Our target is a Cro/CI family transcriptional regulator from Hyphomonas, or possibly one domain of it. The site we are concerned with is mostly helical and lies chiefly toward the C-terminal end, where hydrophobic side chains mix with lysines and arginines.

Here is the target: MEAMKKSRRKEDAGSRAPTSVDEQVGRNIRILRNERGLTIAELGASIGVSQQQVQKYEVGQSRVSASKIVEIVDALGVTVDDLFNDTQRLKRKKNGAVEAAREECRSWINRTRSRKKLMQMARVLKAMSNS

And here is our starting design, a 63-residue minibinder with three helices: SAELAARVLRMIYRAPDQKESIRALRRFLEEYLRRTSGKQAKEEARALLEVLEEFEKAERESQ

Computed backbone of the complex, before any changes:
Amino acid sequence: MEAMKKSRRKEDAGSRAPTSVDEQVGRNIRILRNERGLTIAELGASIGVSQQQVQKYEVGQSRVSASKIVEIVDALGVTVDDLFNDTQRLKRKKNGAVEAAREECRSWINRTRSRKKLMQMARVLKAMSNS
Amino acid sequence: SAELAARVLRMIYRAPDQKESIRALRRFLEEYLRRTSGKQAKEEARALLEVLEEFEKAERESQ
């Protein structure tokens, strides 16, 4: 009886192992975190994980759960699409640092539902425009 | 600057309550003022510190 070809694939045994998509998501987290001026420690604190865990996410050594993806996009003020789609993010980055900062401001305003916080954001922007 | 504005707006968005928002922003702006060498950047930071005093006063009067 011929031995069955080694047909047991690593796919079966490692179906939850990080993939190239996990590496892509990790790179995007690092890039977006740096654009937002957050340290690894600050992002970890924002999403309830250690610095080491954030490092593993960013290099693709640990898969980011769906619930953590939600927390990350909220902490960075980005969209889920930004984590999975390098092309759109790279195009925005080429528009320059001022345009990137303007887009970030727009994101924080759009995410805010509190009237009090919106009024405070408006007051801050007014003060900065007069300086 | 646009970068300063973005960071301040993020801090307002992320703050869990008003007292923490004011405390965190004051700490950040005071450090920013110490580290920044540009005259215009310093004026921006000082203007924002005065705005924080407005927020603090409004919070006391609404309590």

Every structure and binding outcome here is computed, with nothing measured. In each round we swap binder residues in the best design so far, which I'll call the reference.

We begin with L9R, L48F and E59R. The binder's Leu9 nestles among the target's Cys105, Trp108, Ile109, Met121 and Leu125, Leu48 rests on Val124 and Met128, and Glu59 forms a salt bridge with Lys116. Versus the reference, this variant is predicted to be a far weaker binder, and it has no reliable pose. Burying arginine in that hydrophobic patch is my suspect, though we can't separate the swaps.

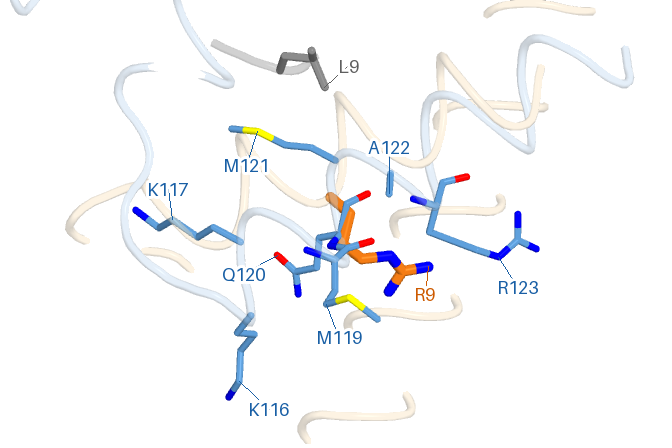
L9R, laid onto the earlier pose, with target residues Lys116, Lys117 and Met121; old side chains are gray, new ones orange and target residues blue. Throughout, dashed lines are the polar contacts of just the one model drawn; the text goes by what most predictions agree on, which may be fewer bonds.

Now take E59Q alone, which removes the charge facing the target's Lys116. The short version: likely no change in binding. Gln59 finds no lasting partner, and the binder's Gln18 loses its hydrogen bond to Gln120, while its Arg7 and Arg14 gain bonds to the target's backbone. The salt bridge seems dispensable, and we keep the reference.

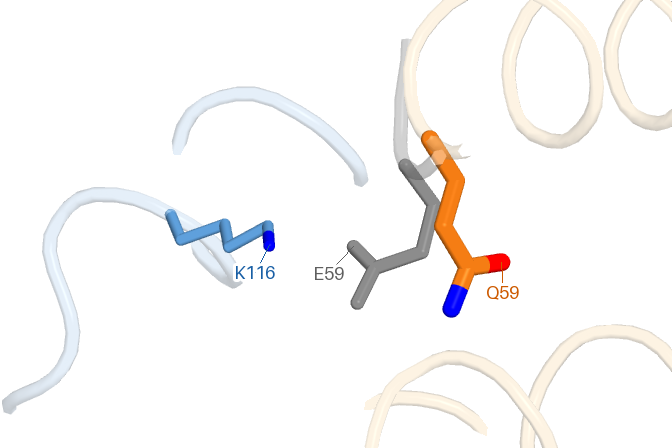
E59Q with the target's Lys116.

Next is F55H, in the binder's third helix, where phenylalanine lies against the target's Gln120, Arg123 and Val124. Given this swap, the model expects essentially unaltered binding. Histidine only grazes Arg123. The binder's Glu54 loses its salt bridge, and Ser21 replaces Gln18 in bonding to the target's Gln120. Apparently this edge can rearrange at little cost.

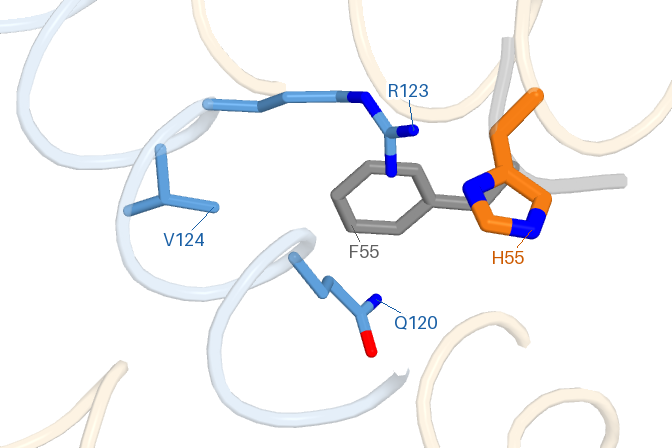
F55H with the target's Gln120, Arg123 and Val124.

E43K reverses a charge that just brushes the target's terminal Ser131. Here, predicted binding stays about where it was. Lysine settles against Ser131, but a chain end probably offers little to hold, so Glu43 remains.

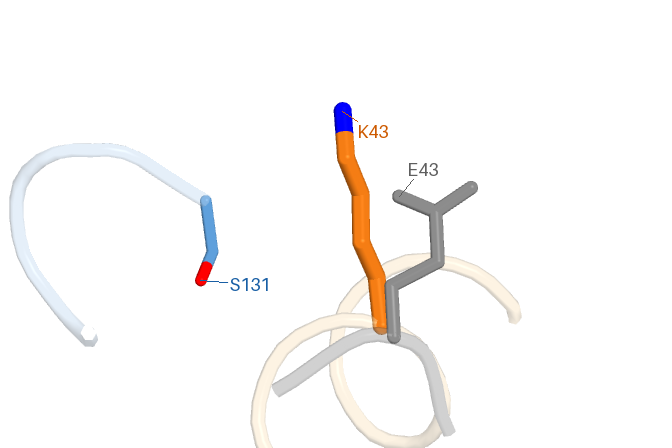
E43K with the target's Ser131.

That brings us to Y13E, in the binder's first helix. Tyr13 hydrogen-bonds to the target's Asp74, lies against Trp108, Arg111 and Thr112, and bonds through its backbone to Lys117. The glutamate form performs far worse than the reference in the prediction, with no dependable placement. Losing the ring and bringing a negative charge toward Asp74 could both contribute.

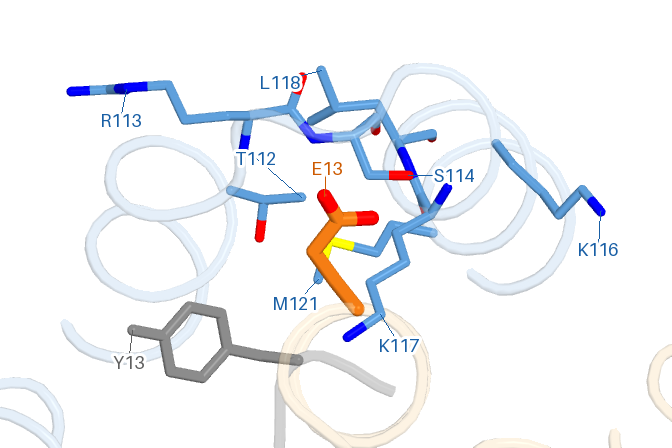
Y13E, laid onto the earlier pose, with the target's Thr112, Lys117 and Met121.

With L4E, we replace a binder leucine that leans on the target's Met128. The model classes this swap as strongly affinity-reducing and cannot place the binder with confidence. That is a lot for a modest contact; perhaps the leucine helps seal the hydrophobic interface, or supports the binder's own fold.

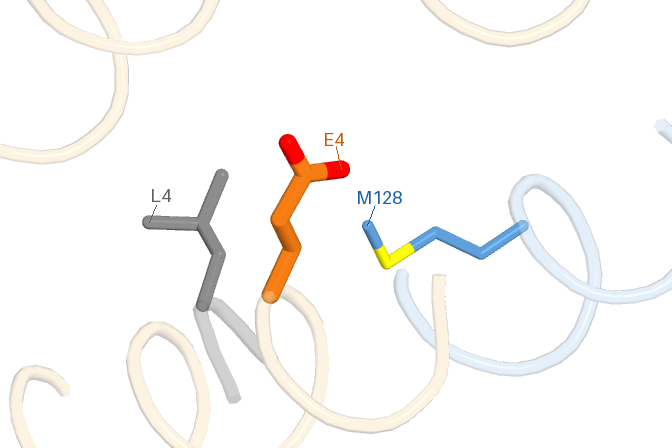
L4E with the target's Met128.

Nearby is A2D, where the binder's alanine only skims the target's Val98, Ala101 and Cys105. This variant is probably about as good a binder as the reference. Aspartate makes a salt bridge to Arg102, but exposed ion pairs often gain little over contact with water. We stay with alanine.

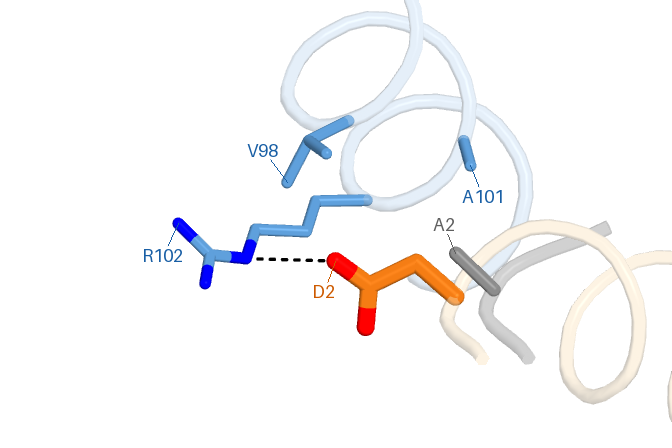
A2D with the target's Val98, Ala101 and Arg102.

E54D shortens the binder's salt-bridge partner for the target's Arg123. In brief, likely no change in binding. The bridge survives, although the binder's Val51 loses touch with Arg123. That long, flexible arginine can presumably reach either acid, and the reference stands.

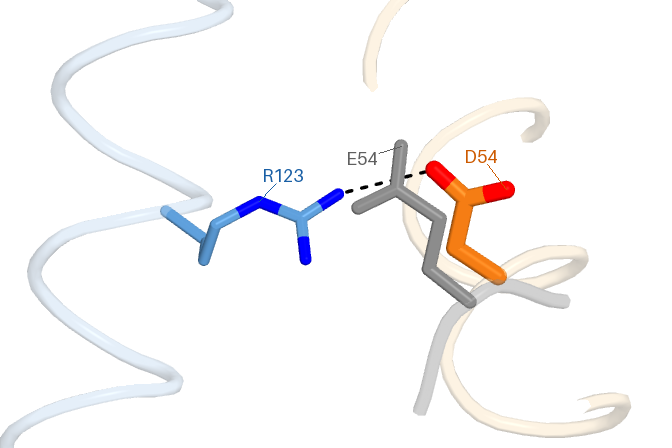
E54D with the target's Arg123.

The next round combines A6Y, R14N and L48Q. The binder's Ala6 sits against the target's Glu104, Arg14 pairs with Asp74 and touches Ala75, and Leu48 covers Val124 and Met128. Given these swaps, the model expects greatly diminished binding, and no trustworthy pose emerges. Crowding at position 6, a lost ion pair and a polar group on a hydrophobic surface are all possible causes.

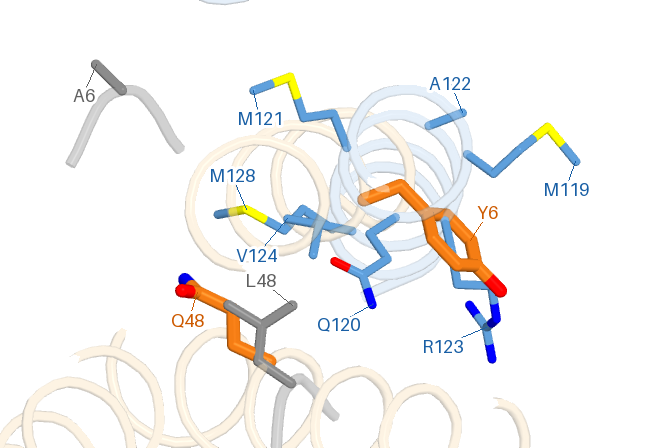
A6Y and L48Q, laid onto the earlier pose, with the target's Met121, Val124 and Met128.

Then come A6H, R10Y and E44R. Besides Ala6 against the target's Glu104, these replace Arg10, which lies on Trp108, and Glu44, which hardly reaches Met128 and Ser131. Predicted binding gets much worse. Yet His6 hydrogen-bonds to Glu104, Tyr10 keeps Trp108 and bonds to the backbone of Ala75, and Arg44 meets Ser131. The binder's Arg7 also gains a salt bridge to Glu42, while its Tyr13 slips off Thr112. These contacts don't explain the loss, so new bonds alone are a poor guide.

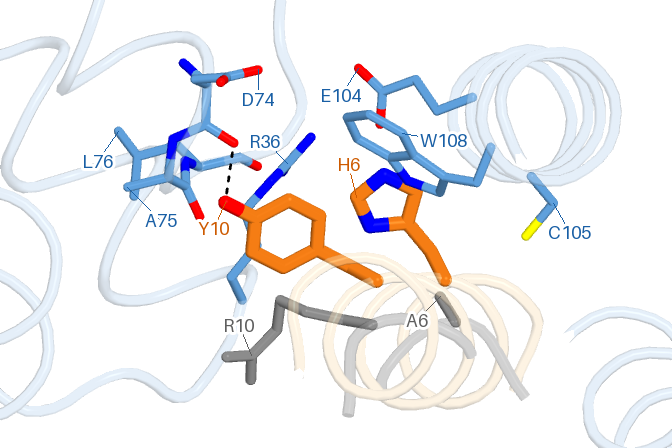
A6H and R10Y with the target's Arg36, Ala75, Glu104 and Trp108.

Consider I12E. The binder's isoleucine fits against the target's Lys117, Gln120 and Met121, with a backbone hydrogen bond to Lys117. The glutamate form is computed to perform far worse than the reference. It keeps the backbone bond and adds one to Gln120, but stops packing on Lys117, and the binder's Val51 and Phe55 lose contact with Arg123 and Val124, respectively. A charge beside Met121 probably costs more than the new bond repays.

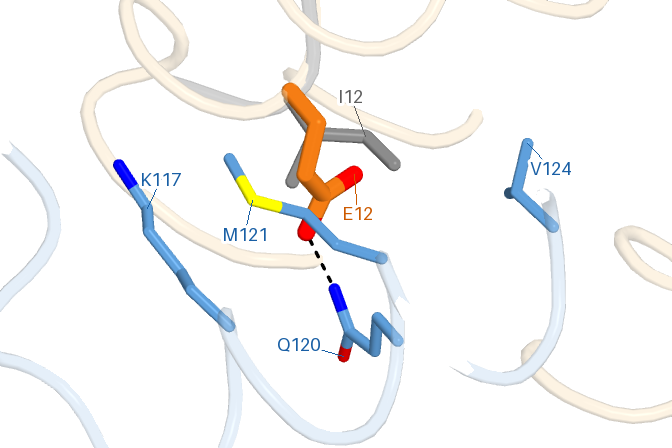
I12E with the target's Lys117, Gln120, Met121 and Val124.

We return to the binder's Tyr13 with Y13H, again replacing the ring that spans the target's Asp74, Trp108, Arg111 and Thr112. The prediction classes this swap as affinity-enhancing, and it becomes our reference. Histidine gives up Asp74, stays against Trp108 and Arg111, and hydrogen-bonds to Thr112. Its backbone bond to Lys117 survives, though that of the binder's Ile12 goes. I infer that a compact polar ring suits this spot, preserving packing that glutamate cannot supply.

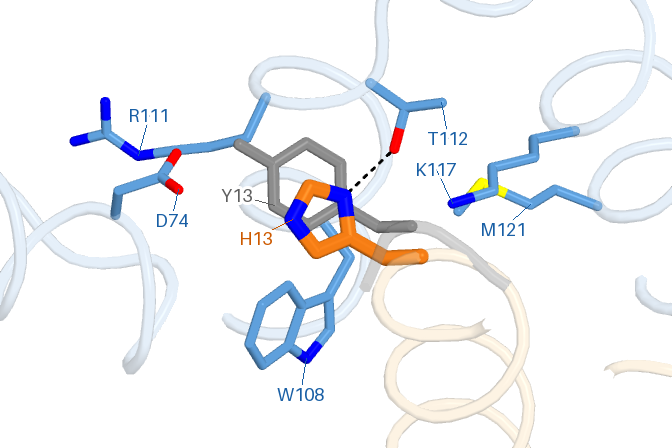
Y13H with the target's Asp74, Trp108, Arg111 and Thr112.

On that background we try V8R, H13Q and S21Y. The binder's Val8 rests on the target's Val124, His13 holds Trp108, Arg111 and Thr112, and Ser21 is just within reach of Gln120. This variant is probably a far weaker binder than the reference, and it has no convincing pose. A charge against Val124 or the missing ring could be responsible, but no swap is isolated.

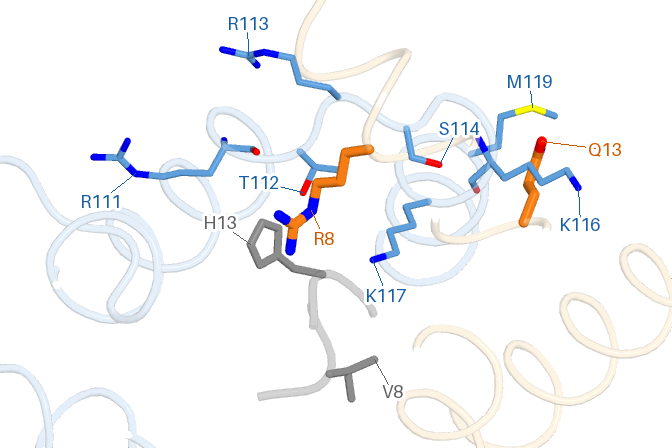
H13Q and V8R, laid onto the earlier pose, with the target's Arg111, Thr112 and Lys117.

Now for A2L, S21M and E43R. Each old residue makes only glancing contact with the target: Ala2 near Val98, Ala101 and Cys105, Ser21 near Gln120, and Glu43 near Ser131. The short version: likely better binding, so all three enter the reference. Leu2 lies against Arg102 and Met21 against Gln120, while Arg43 still only brushes Ser131. Elsewhere in the binder, Glu3 meets Ala101, Gln18 packs against Lys116, and Ile12 recovers its backbone bond to Lys117. Fuller packing around the rim may be the reason, though the credit belongs to the set.

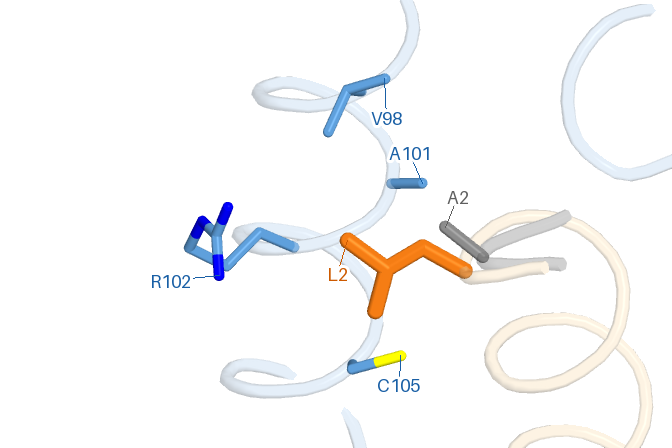
A2L with the target's Val98, Ala101, Arg102 and Cys105.

H13Y puts tyrosine back in place of the binder histidine that bonds to the target's Thr112 and lies against Trp108 and Arg111. Given this swap, the model expects sharply diminished binding. Tyrosine regains Asp74 and still touches Thr112, but without the hydrogen bond to it. That supports a preference for histidine, which we keep, although the contacts hardly explain so large a drop.

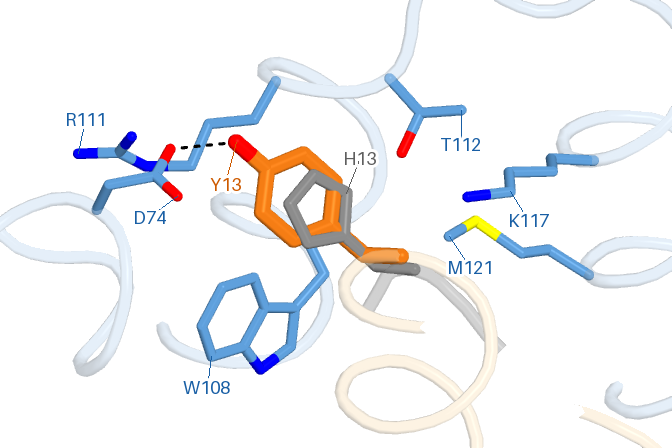
H13Y with the target's Asp74, Trp108, Arg111 and Thr112.

With M21L, we replace the binder methionine resting on the target's Gln120. Predicted binding stays roughly where it was. Leucine makes only faint contact there, while the binder's Leu9 picks up Val124. Close packing by methionine therefore seems inessential, though Met21 stays in the reference.

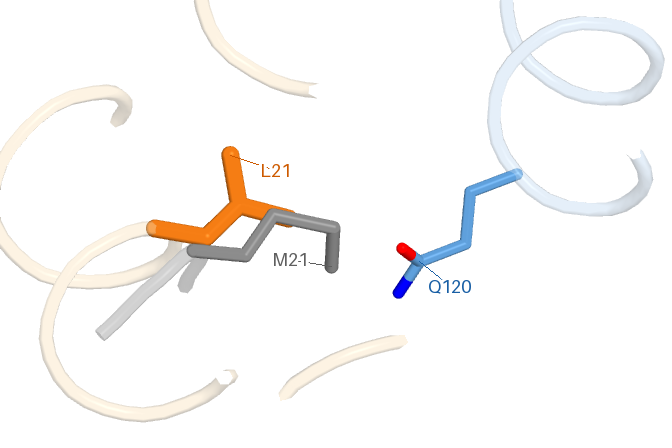
M21L with the target's Gln120.

Q18D changes a second-helix glutamine that lies against the target's Lys116 and hydrogen-bonds to Gln120. In the model, the aspartate form performs on a par with the reference. It keeps those contacts and adds a salt bridge to Lys116, while the binder's Met21 loses Gln120. Again, an ion pair at the edge seems to buy little, and we keep glutamine.

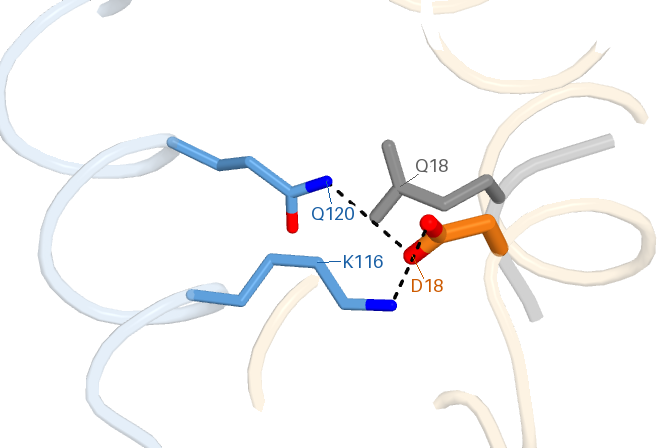
Q18D with the target's Lys116 and Gln120.

So our best design carries A2L, Y13H, S21M and E43R. It is predicted to bind far better than the starting design, with a confidently modelled interface.

Here is its sequence: SLELAARVLRMIHRAPDQKEMIRALRRFLEEYLRRTSGKQAKREARALLEVLEEFEKAERESQ

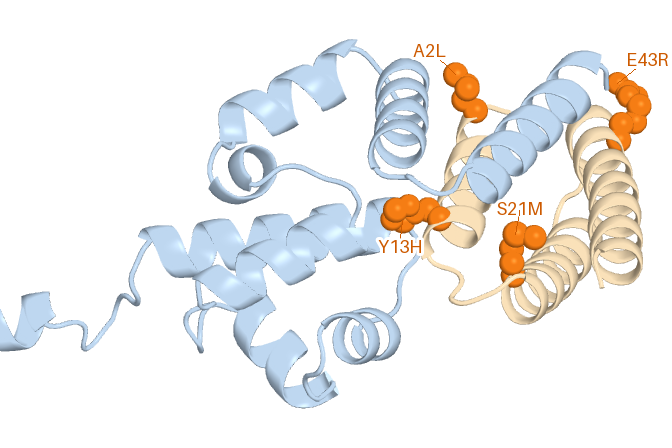
The whole final complex, with the target pale blue, the binder pale orange and side chains that differ from the start as orange spheres.

What does this target want? The predictions favor a binder whose first helix covers the hydrophobic surface running from the target's Trp108 through Met121 and Val124 to Met128. Keep the binder's Leu4 and Ile12 nonpolar, since glutamate at either is very costly in the model. Val8, Leu9, the third helix's Leu48 and the small Ala6 also look worth preserving, although they were changed only in combinations. At position 13, the preference is for histidine, lying against the target's Trp108 and Arg111 and hydrogen-bonded to Thr112.

The rim is more forgiving. Leu2, Met21 and Arg43 are favored as a group, while the single swaps tried at binder positions 18, 54, 55 and 59 leave predicted binding about the same. Above all, the predictions favor keeping charges off the hydrophobic face, and they give little reason to chase extra salt bridges with the target's Arg102 or Lys116.